Reading an antibody interface on 5-carboxymethyl-2-hydroxymuconate isomerase

The target is 5-carboxymethyl-2-hydroxymuconate isomerase, a bacterial enzyme from Pseudomonadota. Its site combines helical surface with neighboring loops.

Target sequence: MPHLNLEYSDNLPALNVDVLLLRLNHALVGSGQFADEADIKSRAQAFQHYRVGIAPGERAFVHVRLAILGGRSVEVKQQLSNSLLEVLREATTEHTGVDLQLCVEVLDIEREPYAKLRLPG

Starting antibody Fv: VH: QVQLVQSGAEVKKPGSSVKVSCKASGGSISDYMYHWVRQAPGQGLEWMGGIFLFIDKIDYNQRFKGRVTITADESTSTAYMELSSLRSEDTAVYYCARNKSPTSPQGGFRYWGQGTLVTVSS VL: DIVMTQTPLSLSVTPGQPASISCRSSQSVQKNPHSQFLHWYLQKPGQSPQLLIYFNKRRASGVPDRFSGSGSGTDFTLKISRVEAEDVGVYYCMQSIQLPFTFGQGTKLEIK

A model of the two together, with the target as the first chain:
Amino acid sequence: MPHLNLEYSDNLPALNVDVLLLRLNHALVGSGQFADEADIKSRAQAFQHYRVGIAPGERAFVHVRLAILGGRSVEVKQQLSNSLLEVLREATTEHTGVDLQLCVEVLDIEREPYAKLRLPG
Amino acid sequence: QVQLVQSGAEVKKPGSSVKVSCKASGGSISDYMYHWVRQAPGQGLEWMGGIFLFIDKIDYNQRFKGRVTITADESTSTAYMELSSLRSEDTAVYYCARNKSPTSPQGGFRYWGQGTLVTVSS
Amino acid sequence: DIVMTQTPLSLSVTPGQPASISCRSSQSVQKNPHSQFLHWYLQKPGQSPQLLIYFNKRRASGVPDRFSGSGSGTDFTLKISRVEAEDVGVYYCMQSIQLPFTFGQGTKLEIK
């Protein structure tokens, strides 16, 4: 079941996080890898205290971590990470003049110990 | 290339309504927030409201007391602003404008239409 | 509503000289120390407004580096290091921290 974590430095004022999370979820739905769109759970955290490297200058980062049940090929994971990275690229085009790093990682969730319960309201 | 092309100038009587169109190129109408800004002759700029279909959000400046209706038509890639119960002080150039980024509804207005002059006179 | 107050309302500058335009807001337009929801526009005679500076310090595409923004919270300044003839027009600040979005009253820049 997909879990997406968005972590970023808070010096990106043009970034509307709620809109970005929805666009990232749309990319995951569009991949065809997840049968139920409601299973995609994304969340974000801004970092007030951060550092990128040691050199002076304005630097920033946006990092997506996607955790999915294991068993998918490297090729499928690369397609997922490339799709999410493109969303990040489009979302950050207004931050010119900032040394910005965009990263996506895809991690496996071990299947047997994963537990889930849905409580419909 | 992004272009916002607005409908032509209009002359209206007090108490009537006007509907200004803004046809967008260079992207889906639903992917960006579109704003309406007016400028009375010799005066400054006034934000009237905006629409962002991606999140189903329409915002209005309450100064207009419900006289403004903002809509968009995805099939024609066109945004609309309708101002009702026109008064002589509504004589102005009406601009549509758009942010650059689909995730930046509070960003600067990067793209502007050419403006539509609405004249309200008896 | 957040009131945006620009000073001066008019200035006349010799070409090649610097210019400064102040914009003050009635409430903070800062979301956090890195995020000032304050933008600057230039409206040249007979034209639509054009974005110069967004989020206080970032130049829009195609804007020369002689334009810069500074300040935070409630007090902001647009600086032009060397005014050129093409800079003639009316400058507006705008806040976007809260609805309704509001503009300053404008500063007309003329060449002596």

The target's helices contribute V19, L20, L22, R23, H26, E90 and A91, while its loops supply D10, N11, P13, A14, N16, E58 and E94, among others. Numbering runs sequentially along each chain, and antibody residues are marked heavy-chain or light-chain. All structures and effects on binding here come from calculation, not experiment. Each candidate is made from, and compared with, the best design so far, called the template.

What does light-chain F55L do in CDR-L2?

Result: It is predicted to impair binding greatly. The phenylalanine rests on target P13 and A14. Leucine may cover that loop less well, though the candidate cannot be placed reliably.

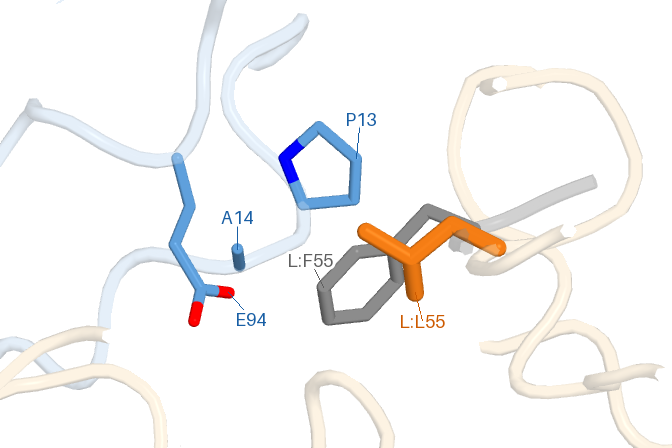
Light-chain F55L near target P13, A14 and E94, with the old side chain gray, the new one orange and target residues blue. In every panel, a dashed line is a polar contact in that particular model; the text counts only contacts that most of the models share.

How do heavy-chain D31R and S104W fare together with light-chain K57H?

Result: The calculation strongly disfavors them. In the template, heavy-chain D31 in CDR-H1 forms a salt bridge with target R23, heavy-chain S104 in CDR-H3 hydrogen-bonds to target E94 and the A14 backbone, and light-chain K57 grazes target E58. Charge repulsion and crowding are plausible, but the new arrangement is uncertain and no edit can be singled out.

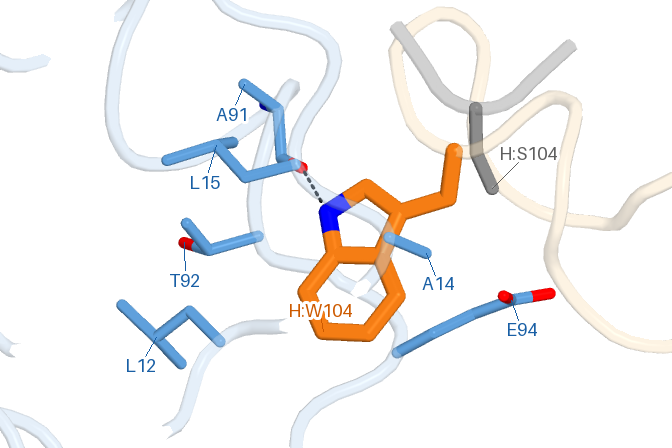
Heavy-chain S104W near target A14, L15, A91 and E94.

What happens with heavy-chain S101W in CDR-H3?

Result: This edit is predicted to impair binding. The serine lies against target E94 and makes a backbone hydrogen bond to it. Tryptophan may be too bulky here, although no dependable model shows its contacts.

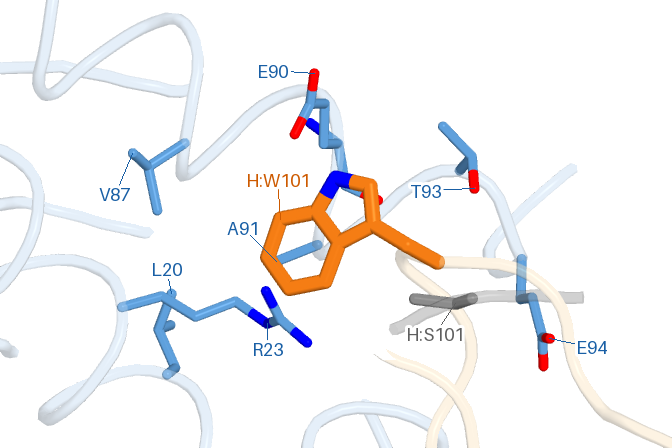
Heavy-chain S101W, overlaid on the template's pose, near target R23, E90, A91 and E94.

How does light-chain N32Q, a longer amide in CDR-L1, compare?

Result: It is disfavored by the calculation. The asparagine only brushes target D10, and the candidate's placement is unresolved, so the contacts do not explain the loss.

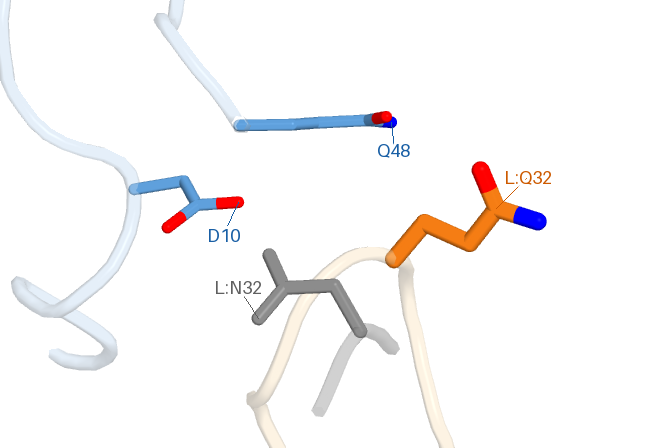
Light-chain N32Q near target D10 and Q48.

What follows from heavy-chain T103V in CDR-H3?

Result: It is predicted to improve binding and joins the template. Threonine sits against target V19, L20 and A91 and hydrogen-bonds to the A91 backbone. Valine gives up that bond, keeps the packing and a backbone-to-backbone bond with target N16, and adds contact with target R23. This largely nonpolar patch seems to prefer a methyl group to a hydroxyl.

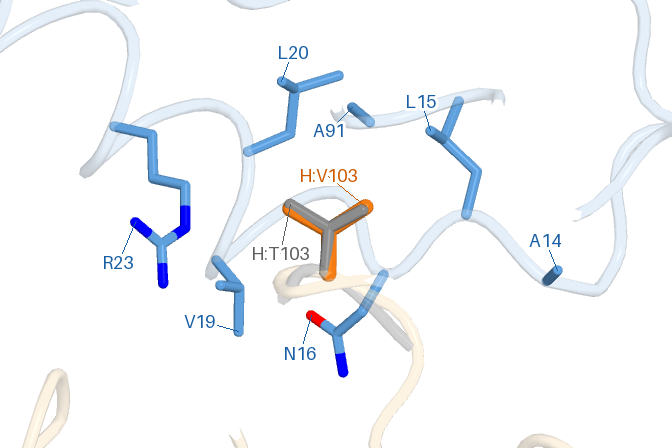
Heavy-chain T103V among target N16, V19, L20, R23 and A91.

What about heavy-chain F54S with light-chain R58K and R59N?

Result: Together they are predicted to impair binding severely. Heavy-chain F54 in CDR-H2 covers target V19, L22, R23 and H26. In CDR-L2, light-chain R58 pairs with target E58, bonds to the N11 backbone and touches H95, while light-chain R59 hardly reaches target T96. Losing the ring could be costly, but the edits are not separated and yield no trustworthy complex.

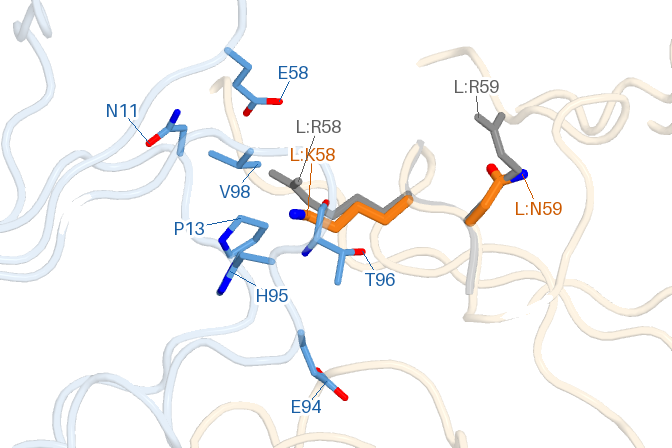
Light-chain R58K and R59N, overlaid on the template's pose, near target N11, E58, H95 and T96.

How does heavy-chain F54W fare?

Result: The calculation disfavors it heavily. Phenylalanine's place along the target helix from V19 to H26 may not accommodate a larger ring system, though where tryptophan would sit remains unclear.

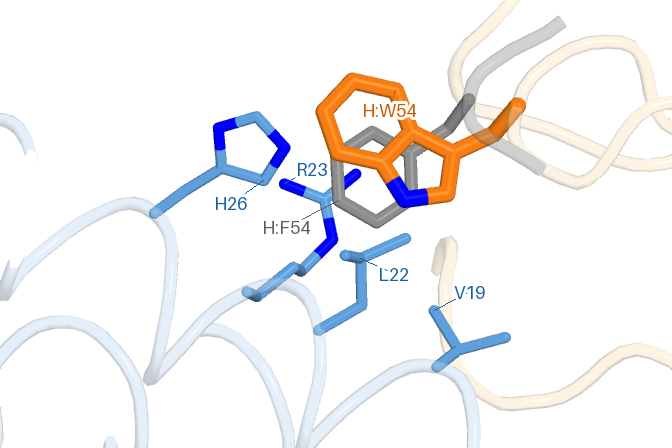
Heavy-chain F54W beside target V19, L22, R23 and H26.

What does heavy-chain P105I do in CDR-H3?

Result: It is predicted to improve binding greatly and is carried forward. Proline touches target N16, whereas isoleucine reaches both N16 and V19. Elsewhere, light-chain N32 gains a hydrogen bond to target D10, and light-chain F37 meets target P13. Heavy-chain K100 loses its backbone bond to target E94, and heavy-chain S104 draws away from target A14. Added nonpolar contact and release from proline's backbone constraint may both contribute.

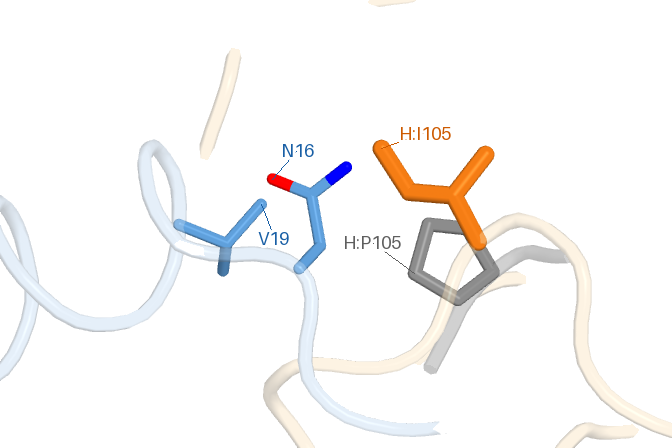
Heavy-chain P105I beside target N16 and V19.

In this setting, what comes of restoring threonine with heavy-chain V103T?

Result: The reversal is disfavored by the calculation. The hydrogen bond to the target A91 backbone returns, and light-chain R58 gains one to the target T96 backbone, but the edited residue loses contact with target R23. Nonpolar fit appears to matter more here than extra hydrogen bonds.

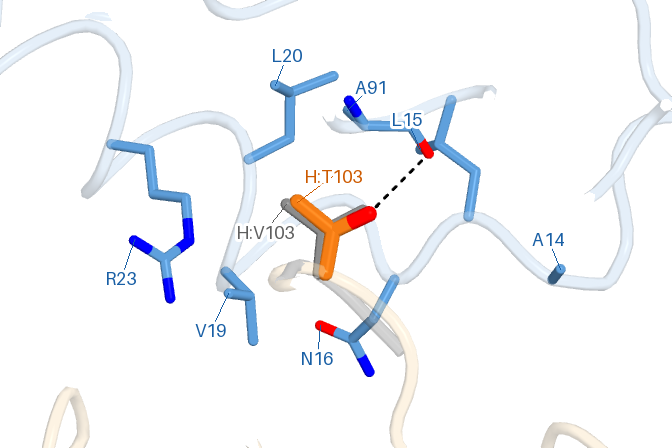
Heavy-chain V103T among target N16, V19, L20, R23 and A91.

How does heavy-chain I105S combine with light-chain S35M and F37W?

Result: The set is predicted to impair binding sharply. Heavy-chain I105 lies against target N16 and V19, and both light-chain residues, in CDR-L1, touch target P13. Serine may sacrifice packing while the larger residues crowd the loop, but without a reliable structure or separate edits the cause stays open.

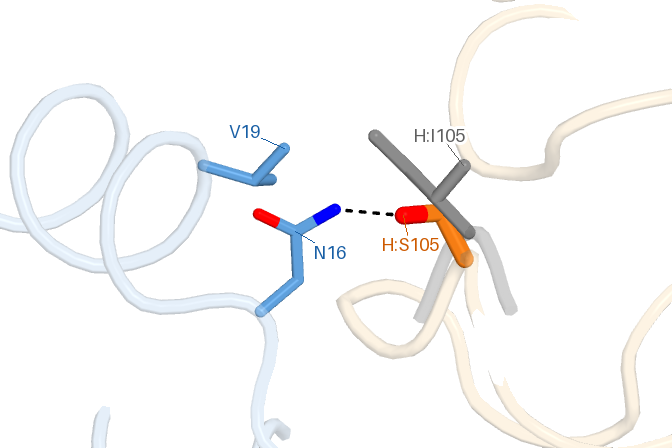
Heavy-chain I105S beside target N16 and V19.

What happens when light-chain Y54F removes a framework hydroxyl?

Result: Predicted binding is essentially unchanged, and the template keeps tyrosine. Either ring rests on target E94, suggesting that the hydroxyl adds little in this template.

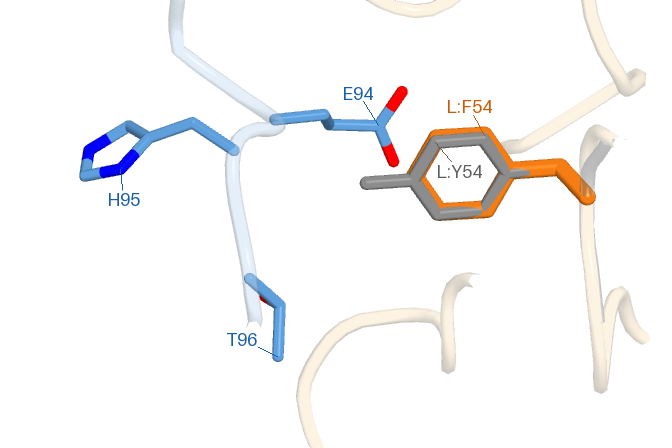
Light-chain Y54F near target E94, H95 and T96.

What do heavy-chain S101I, V103N and S104W do together?

Result: They are strongly disfavored by the calculation, which finds no convincing placement. In this template, heavy-chain S101 bonds to the target A91 backbone, heavy-chain V103 occupies the nonpolar patch, and heavy-chain S104 skims target A14. A polar amide may suit the patch poorly and its enlarged neighbors may clash, but their shares are unknown.

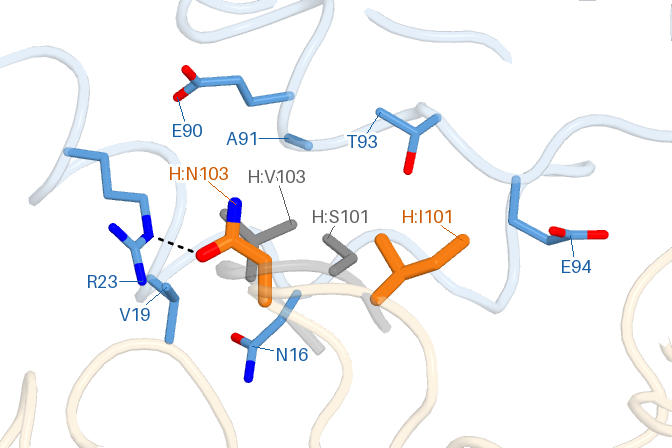
Heavy-chain V103N and S101I near target N16, V19, R23, A91 and E94.

How does heavy-chain F54L compare?

Result: Leucine is predicted to impair binding. It retains contact with target L22 and R23 but misses V19 and H26. Taken with the tryptophan candidate, this suggests that phenylalanine's size and shape matter beyond its hydrophobicity.

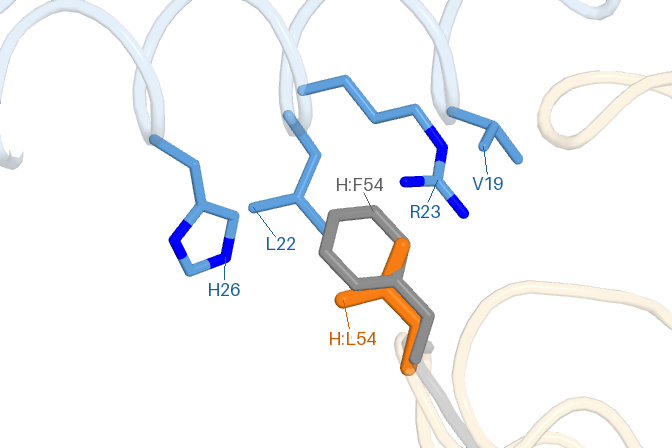
Heavy-chain F54L beside target V19, L22, R23 and H26.

What follows from heavy-chain K100R with light-chain H34R and R58Y?

Result: The calculation is about neutral, so the template stays. Heavy-chain residue 100 touches target E94 either way. Light-chain H34 rests on target D10 and N11, while its replacement forms a salt bridge with D10, touches N11 and Y50, and bonds to the Q48 backbone. Light-chain R58Y trades the target E58 salt bridge and N11 backbone bond for packing against target H95, T96 and V98. These gains and losses, with shifts elsewhere, may cancel.

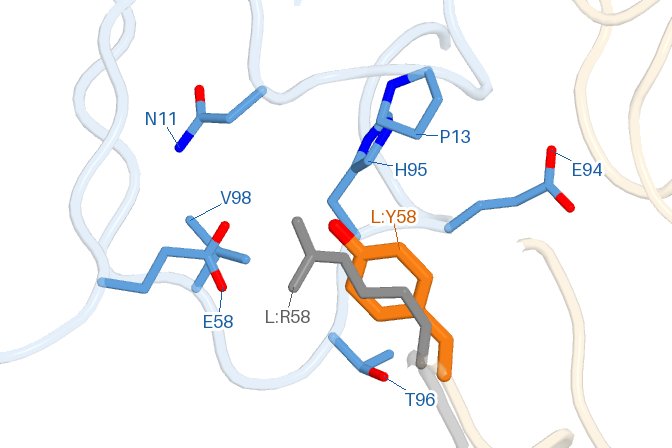
Light-chain R58Y near target N11, E58, H95, T96 and V98.

How do heavy-chain P102K, G108A and R110F fare in CDR-H3?

Result: The calculation favors them, and all three enter the template. Lysine keeps proline's contacts with target R23 and E90 and adds a salt bridge to E90. Alanine just reaches target E94, where glycine has no steady contact, and phenylalanine lies against E94, which arginine only grazes. Heavy-chain K100 regains its backbone bond to target E94, while heavy-chain S101 and light-chain N32 lose hydrogen bonds to target A91 and D10, respectively. Charge pairing and added packing may both help, but the credit belongs to the set.

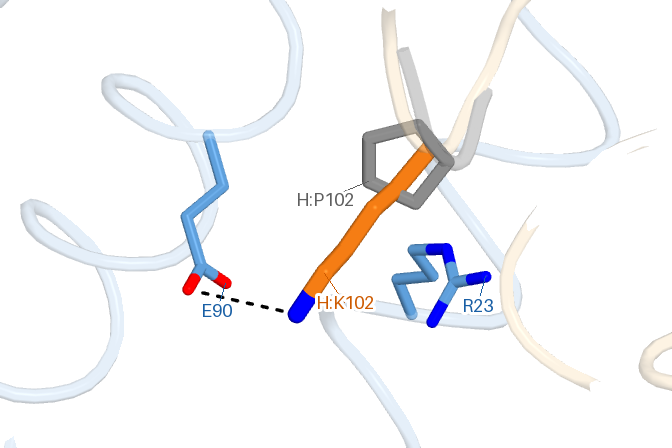
Heavy-chain P102K beside target R23 and E90.

The best design overall carries heavy-chain P102K, T103V, P105I, G108A and R110F. It is predicted to bind far better than the start, with a confidently modelled interface.

Final sequence: VH: QVQLVQSGAEVKKPGSSVKVSCKASGGSISDYMYHWVRQAPGQGLEWMGGIFLFIDKIDYNQRFKGRVTITADESTSTAYMELSSLRSEDTAVYYCARNKSKVSIQGAFFYWGQGTLVTVSS VL: DIVMTQTPLSLSVTPGQPASISCRSSQSVQKNPHSQFLHWYLQKPGQSPQLLIYFNKRRASGVPDRFSGSGSGTDFTLKISRVEAEDVGVYYCMQSIQLPFTFGQGTKLEIK

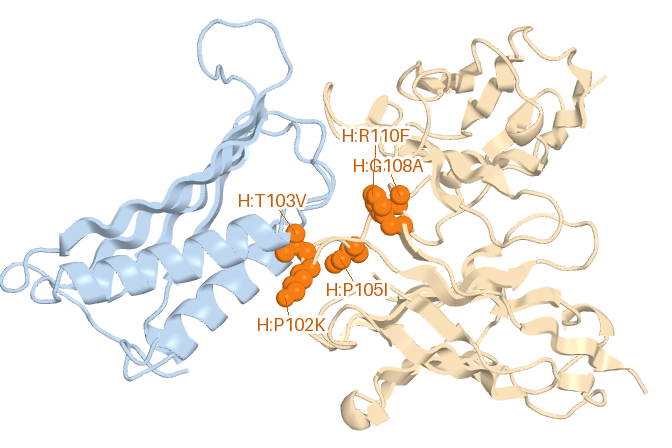
The whole final complex, with the target pale blue, the antibody pale orange and side chains that differ from the start as orange spheres.

For this target, the predictions favor well-fitted nonpolar side chains around V19: phenylalanine at heavy-chain 54, valine at heavy-chain 103 and isoleucine at heavy-chain 105. They also prefer phenylalanine to leucine at light-chain 55, over target P13 and A14. The favored design sets rings at light-chain 54 and heavy-chain 110 against target E94. It pairs heavy-chain D31 with target R23, heavy-chain K102 with target E90, and light-chain R58 with target E58, although no salt bridge is tested alone.

The predictions argue against shrinking or enlarging heavy-chain 54, placing a polar side chain at heavy-chain 103, putting tryptophan at heavy-chain 101, or lengthening light-chain N32 to glutamine. Tryptophan at heavy-chain 104 also deserves caution, since both combinations containing it are strongly disfavored.